Interviewer: The starting design is a 67-residue minibinder against the regulatory protein RecX from Clostridium.

Starting design: QLSDFSARNVLDARIVFKHLLRKLGESASDLPGFESSFERFAIDYLRNPEASGEERLAFTRRLVEEQ

Target: MEGKITSIQVQSRNKDRVNIFVDEEFALACFAEVVYKQNIKKGDRINLEQLNEILFKEEFSKAKNYALRLVEKGLKPEKAVRDKLFKKEYSKETIDKVIEFLKDYTLIDDKRYAQGYAKEKIKSNGKNKIKYGLLSKGIKKDVIEVVLEDIYDEDKDREIAEKIAIKKFNLISKRETDKYKIKGKLYQFLIGKGYSSECIKFVIEKIFKDNSL

A model of the two together, with the target as the first chain:
């Protein structure tokens, strides 16, 4: 479909973008920089399909460069990259293509990101806190479940929770002598670390038993 | 020639090449003949945008092995 560019108008809410009109009708929006680089002017005769392809390729190239800079130093969650690209006002089509490229090259990988996150966090936090942390980073629930099933060890988790709890118990006991107040403070501490109620009860009971309480 | 491509596109290729080297267990700073290998990678990368990540990894492996 061919037509004449009748106007190129800067968007009112984003001075970096323009609307291109062909034969007096809205045709497409793009970054103003692309219009300049491609020497697109009012009065030019253009094929709309070719113009759209050229502008998409330029937008994709720009977005890909930006995304590569974001992930250069290490894995990022897909959501973090999408959010950054969206904030730069790239189109959904461009963002989807950039994400596809990053996944193809394994420059992003939410499962591997979640594995690294969980392996580090499990050293000092319970399963619940790790799960919520990954959810907040946009990792899908089914991916989180697979990762935690592979990494989570109930016995090791109890050992870690016990070591952390003994240290905290000793600190609390320096200033508190009421058995029920100590138990309550210790329980709240371990809940804040993300351990399950079942794990916390087991750990507290063991500590109290070992200390003749 | 590598000079035929924009500086931004060459920087992109460098980021991708360094990433693929890390996947192979290599370090850019320790790779013998890094600059010649990068030049070959970048030209192929920029001329063949349709190639898959696996094809790129295989090509990168060959470049490393030739050194």
């Amino acid at each position: 479909m061919e037509g004449k560019i009748t106007s190129i108008q800067v968007q009112s809410r984003n001075k970096d973008r323009v609307n291109i009109f062909v034969d007096e009708e809205f045709a497409l929006a793009c970054f103003a920089e692309v219009v300049y680089k491609q020497n697109i002017k009012k009065g030019d005769r253009i094929n709309l399909e070719q113009l759209n392809e050229i502008l998409f390729k330029e937008e994709f190239s720009k977005a890909k460069n930006y995304a590569l800079r974001l992930v250069e130093k290490g894995l990022k969650p897909e959501k973090a990259v999408r959010d950054k690209l969206f904030k730069k006002e790239y189109s959904k089509e461009t963002i989807d293509k950039v994400i596809e490229f990053l996944k193809d090259y394994t420059l992003i990988d939410d499962k591997r990101y979640a594995q690294g996150y969980a392996k580090e966090k499990i050293k000092s936090n319970g399963k619940n806190k790790i799960k919520y942390g990954l959810l907040s980073k946009g990792i899908k629930k089914d991916v989180i479940e697979v990762v935690l099933e592979d990494i989570y060890d109930e016995d090791k988790d109890r050992e870690i929770a016990e070591k952390i709890a003994i240290k905290k118990f000793n600190l609390i006991s320096k200033r508190e002598t009421d058995k029920y107040k100590i138990k309550g403070k210790l329980y709240q501490f371990l809940i804040g670390k993300g351990y399950s109620s079942e794990c916390i009860k087991f750990v507290i009971e063991k500590i109290f038993k070992d200390n003749s309480l | 020639q590598l000079s035929d491509f924009s500086a931004r596109n060459v920087l992109d290729a460098r980021i991708v090449f360094k990433h693929l080297l890390r996947k192979l267990g290599e370090s850019a700073s320790d790779l013998p003949g890094f600059e010649s290998s990068f030049e070959r990678f970048a030209i192929d990368y920029l001329r063949n945008p349709e190639a898959s990540g696996e094809e790129r990894l295989a090509f990168t492996r060959r470049l490393v092995e030739e050194q």

How does the binder sit?

Designer: All structures and binding effects here are inferred by computation, not observed. The binder's first helix lies across a mostly helical patch of RecX. Its R8 and D12 meet target N65, while D12, I15 and V16 gather around target L68. Further along, its H19 and K23 hydrogen-bond at the loop containing target T106. From the other helices, binder Y45 and R56 rest against target Y105, and the backbone of binder G53 bonds to target D104.

Interviewer: Call the best design so far the template. How does R8K/Y45M affect the thermodynamic favourability of binding?

Designer: It is predicted to go down. In the template, binder R8 lies against target N65, and Y45, on the second helix, against target Y105. Lysine keeps the positive charge, while methionine gives up an aromatic ring. The variant cannot be placed reliably, so the contacts don't show which mutation is responsible.

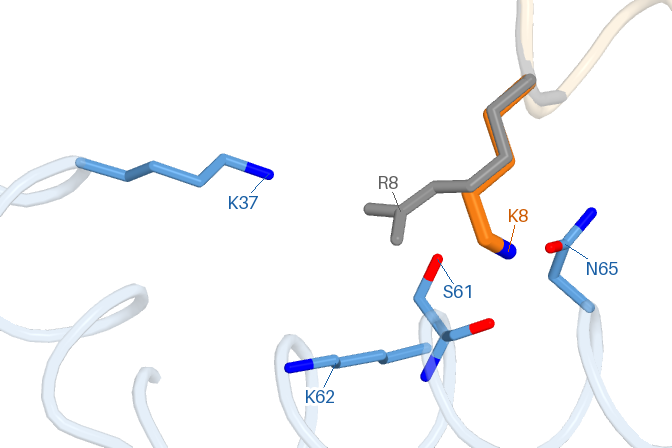
R8K, laid onto the earlier design's pose, with the old side chain gray, the new one orange and target K37, S61, K62 and N65 blue. Here and below, any dashes link polar atoms that lie close in one sampled model; the text follows the consensus of the predictions, so the two can differ.

Interviewer: Is K23Q/S36R a gain or a loss for binding?

Designer: A predicted loss. Binder K23 hydrogen-bonds to target T106, whereas S36, on the second helix, has no lasting contact with RecX. The shorter, neutral glutamine may serve that bond less well, but the pose is uncertain and the added arginine could also matter.

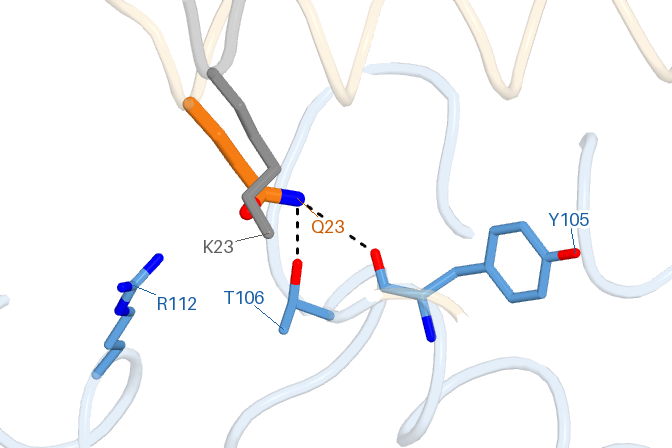
K23Q with target Y105, T106 and R112.

Interviewer: I need a binder at least as good as the template. Does R8D/I15H clear that bar?

Designer: No, it is predicted to fall short. The pair reverses a charge beside target N65 and puts a polar ring where binder I15 fits against target L68 and E72. No dependable pose emerges, and this trial alone cannot separate the two effects.

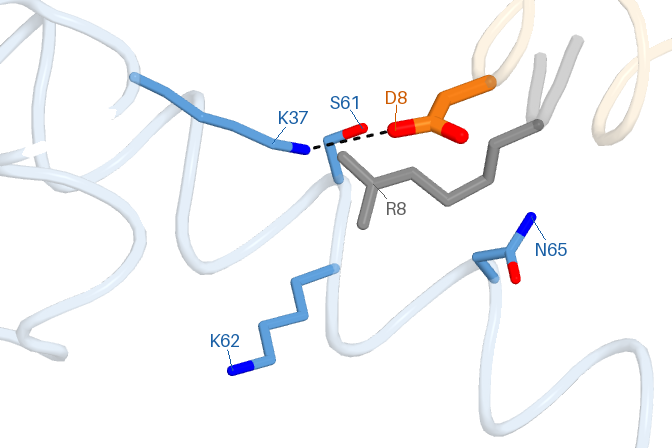
R8D with target K37, S61, K62 and N65.

Interviewer: Does H19Y give the target a stronger partner?

Designer: No, a weaker one, as modelled. Binder H19 hydrogen-bonds to the backbone of target Y105 and T106 and leans on target L107. Tyrosine is longer and lacks histidine's ring nitrogens, so it probably cannot reproduce that geometry, though its own placement is unresolved.

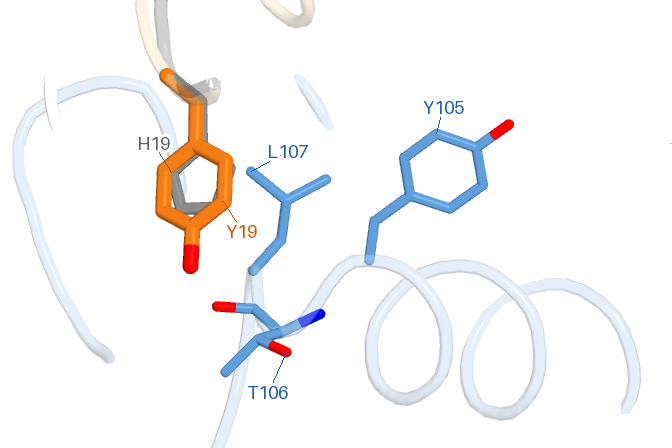
H19Y, laid onto the earlier design's pose, with target Y105, T106 and L107.

Interviewer: Characterise the binding outcome of R8D alone.

Designer: Predicted binding improves, and this becomes the template. The arginine lies against target N65, while the aspartate only grazes target N65 and R69, so closer packing is not the explanation. Charge may be, since an acid should suit the neighbourhood of target R69 better than another base. The result also points to I15H as the liability in R8D/I15H.

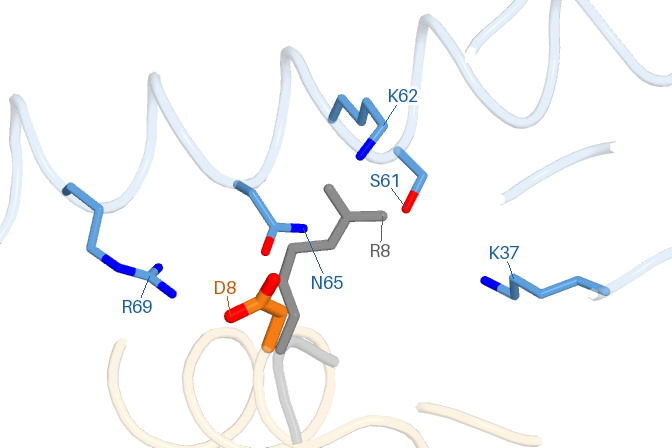
R8D with target S61, K62, N65 and R69.

Interviewer: What does I15T do to the favourability of binding?

Designer: It drops sharply in the prediction. In this template, binder I15 nestles against target L68, R69 and E72, whose side chains all offer hydrocarbon surface, even the charged ones. Threonine is smaller and polar, and the variant has no trustworthy pose. I infer that this spot needs a substantial nonpolar side chain.

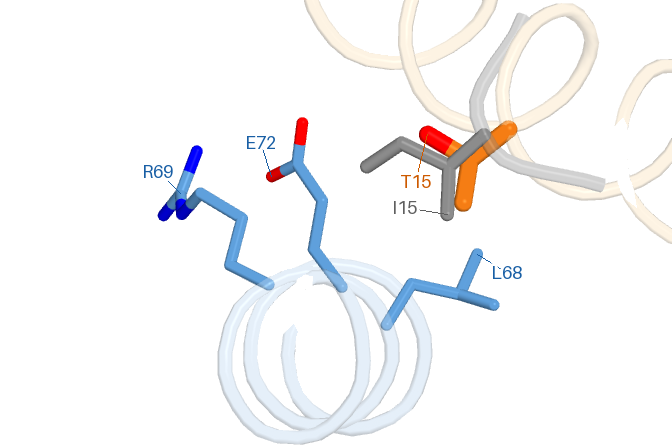
I15T with target L68, R69 and E72.

Interviewer: Would you call I15R/K23Y a gain or a loss?

Designer: A large computed loss. It replaces both the isoleucine against target L68 and the lysine bonded to target T106. Disturbing separate anchors along the first helix may be too much, but with no clear placement I cannot apportion the cost.

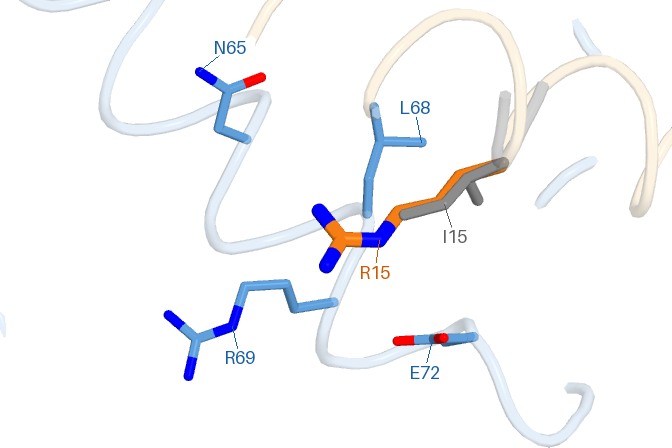
I15R with target N65, L68, R69 and E72.

Interviewer: Does K23Y/S52K at least match the template?

Designer: No, its predicted binding falls short. Binder Y23 rests on target T106 without the lysine's hydrogen bond. In a binder loop, S52 brushes target D104 and Y105, and K52 brushes only D104. The missing bond is a plausible cause, although neither mutation is tested alone.

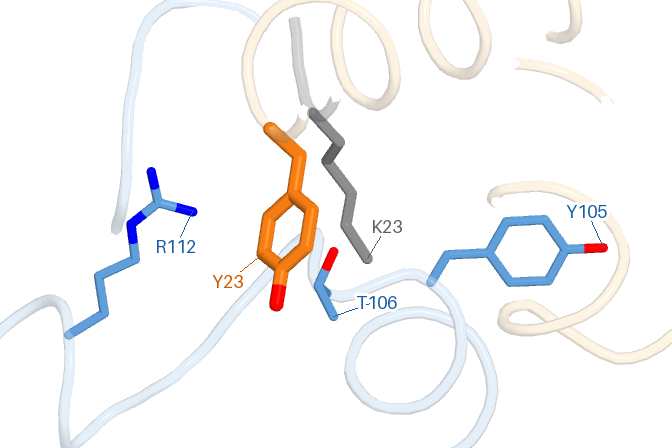
K23Y with target Y105, T106 and R112.

Interviewer: Is I15R/K23M a stronger partner for RecX?

Designer: No, it is expected to be weaker. Binder R15 still contacts target L68 and R69 and forms a salt bridge with target E72, but brings its positive charge close to R69. Binder M23 touches target T106 without a hydrogen bond. Elsewhere, binder Y45 gains a bond to target K64, and binder L11 loses contact with target R69. Repulsion and the lost contacts may together outweigh the gains.

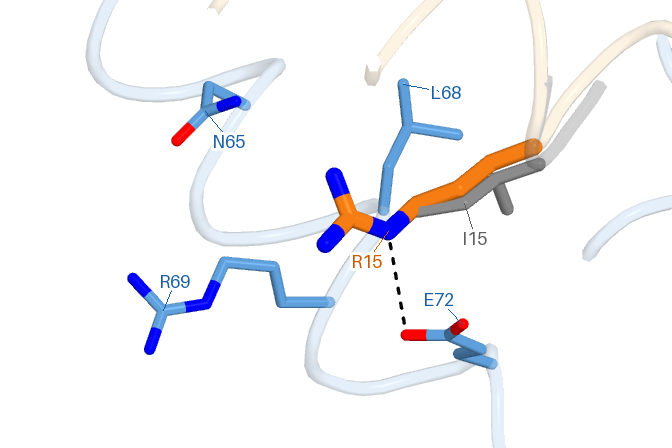
I15R with target N65, L68, R69 and E72.

Interviewer: How would you characterise N9D/L11R?

Designer: Improved binding, as computed, so both mutations join R8D in the template. Binder position 9 only skims target S61, before and after. At position 11, also on the first helix, arginine keeps leucine's contact with target R69 and adds a salt bridge to target E72, despite the like charge of R69. Here the binder reaches E72 while retaining its I15. That may explain the gain, but a contribution from N9D cannot be excluded.

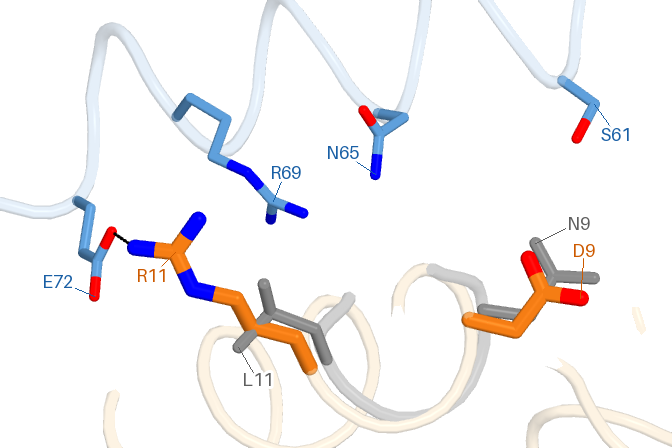
N9D/L11R with target S61, N65, R69 and E72.

Interviewer: How does Y45E affect the favourability of binding?

Designer: It goes down in the model. Binder Y45 lies against target Y105, and glutamate trades that packing for a hydrogen bond to the same residue. A carboxylate is costly to draw out of water, so the bond probably does not repay the loss of the aromatic ring.

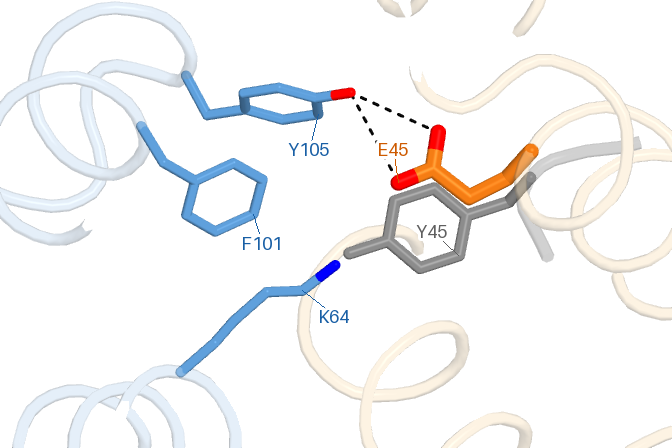
Y45E with target K64, F101 and Y105.

Interviewer: And D12G, a gain or a loss?

Designer: A large predicted gain, and it enters the template. Binder D12 hydrogen-bonds to target N65 and presses on both N65 and L68, which glycine hardly reaches. But binder D8 and D9 now hydrogen-bond to target N65, with D8 also settling against it, while binder Y45 loses its packing with target Y105. Glycine usually costs helix stability, so I suspect that removing this side chain lets its neighbours fit better, and perhaps eases repulsion among the clustered aspartates.

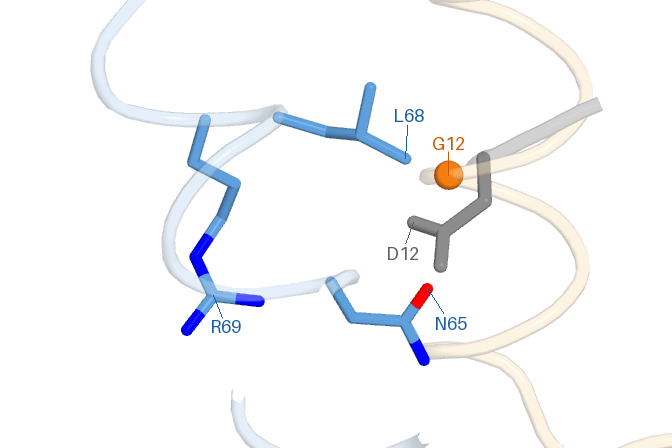
D12G with target N65, L68 and R69.

Interviewer: Does D9M/R56L meet the bar set by this template?

Designer: No, it is computed to fall below it. Binder M9 merely grazes target S61 and N65, losing the aspartate's bond to N65, and binder D8 loses its hold on that residue too. On the third helix, L56 still touches target Y105 but lacks arginine's hydrogen bond. Polar contacts disappear in both places, so either mutation could be responsible.

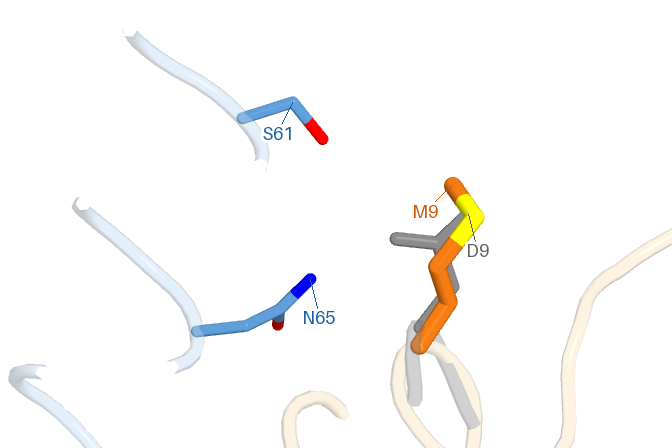
D9M with target S61 and N65.

Interviewer: Does A51E make a stronger partner?

Designer: No, an equivalent one by prediction, so the template keeps alanine. This binder loop residue bonds to target Y105 through its own backbone, and glutamate does the same. The side chain seems to matter little to that contact.

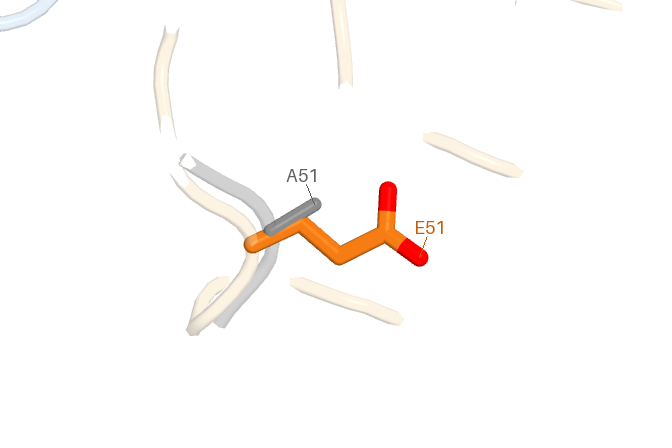
A51E, with no target residue close enough to be drawn.

Interviewer: Characterise the outcome of I43V.

Designer: Modelled binding is essentially unchanged, and the template stays. Neither side chain at this second-helix position keeps contact with RecX, which probably explains why trimming one carbon has so little effect.

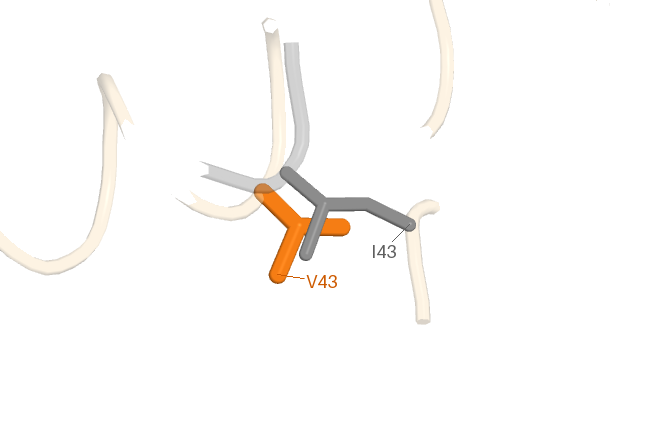
I43V, with no target residue near enough to show.

Interviewer: How does R56H affect the favourability of binding?

Designer: It is predicted to stay about level, so the mutation is not carried forward. Histidine preserves the hydrogen bond to target Y105 but loses arginine's packing there. Binder L20 and Y45 come into contact with that tyrosine, while binder A51 loses its backbone bond to it. The exchanges appear to cancel.

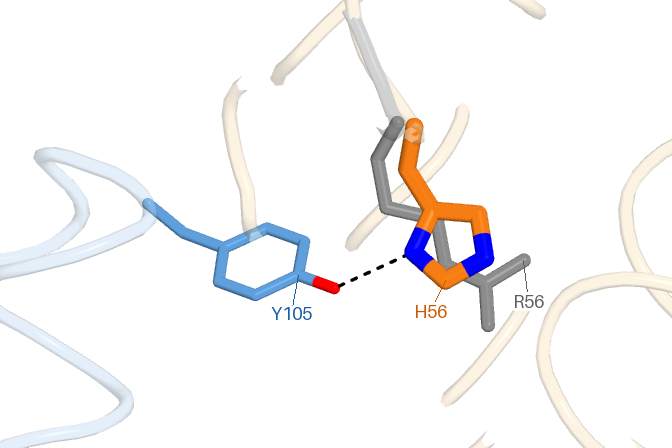
R56H with target Y105.

Interviewer: Which design is best overall?

Designer: The one carrying R8D/N9D/L11R/D12G. It is predicted to bind far better than the start, with a confidently modelled interface.

Its sequence: QLSDFSADDVRGARIVFKHLLRKLGESASDLPGFESSFERFAIDYLRNPEASGEERLAFTRRLVEEQ

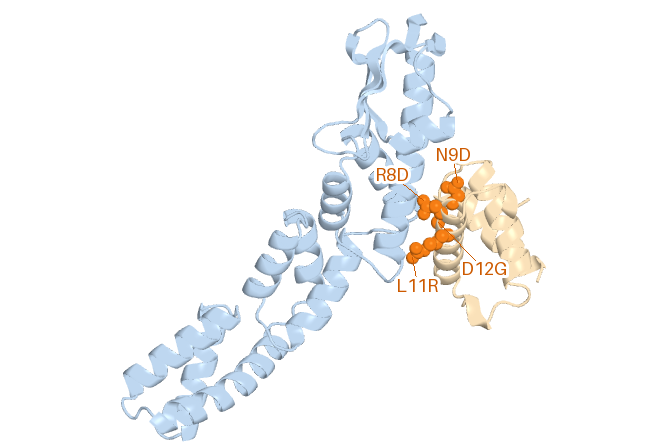
The final complex, with the target pale blue, the binder pale orange and the side chains that differ from the start as orange spheres.

Interviewer: What does this target want from a binder?

Designer: The predictions favour a first helix with a nonpolar centre, I15 and V16, over target L68, and polar contacts on either side. Toward one end, binder D8 and D9 bond to target N65, apparently given room by glycine at position 12. Salt bridges join binder D8 to target R69 and binder R11 to target E72. Toward the other end, binder H19 and K23 supply hydrogen bonds around target T106.

Beyond that helix, they favour an aromatic residue at binder position 45, which ends up against target F101, and a side chain at 56 that can hydrogen-bond to target Y105, either arginine or histidine. Binder A51 and G53 contribute through their backbones, and positions 43 and 51 tolerate the substitutions tried.

They argue against polar replacements for binder I15, tyrosine at 19, glutamate at 45, and a return to arginine at 8 or aspartate at 12. Giving up the hydrogen bonds at binder positions 9, 23 or 56 also looks unfavourable, though that evidence comes only from paired mutations.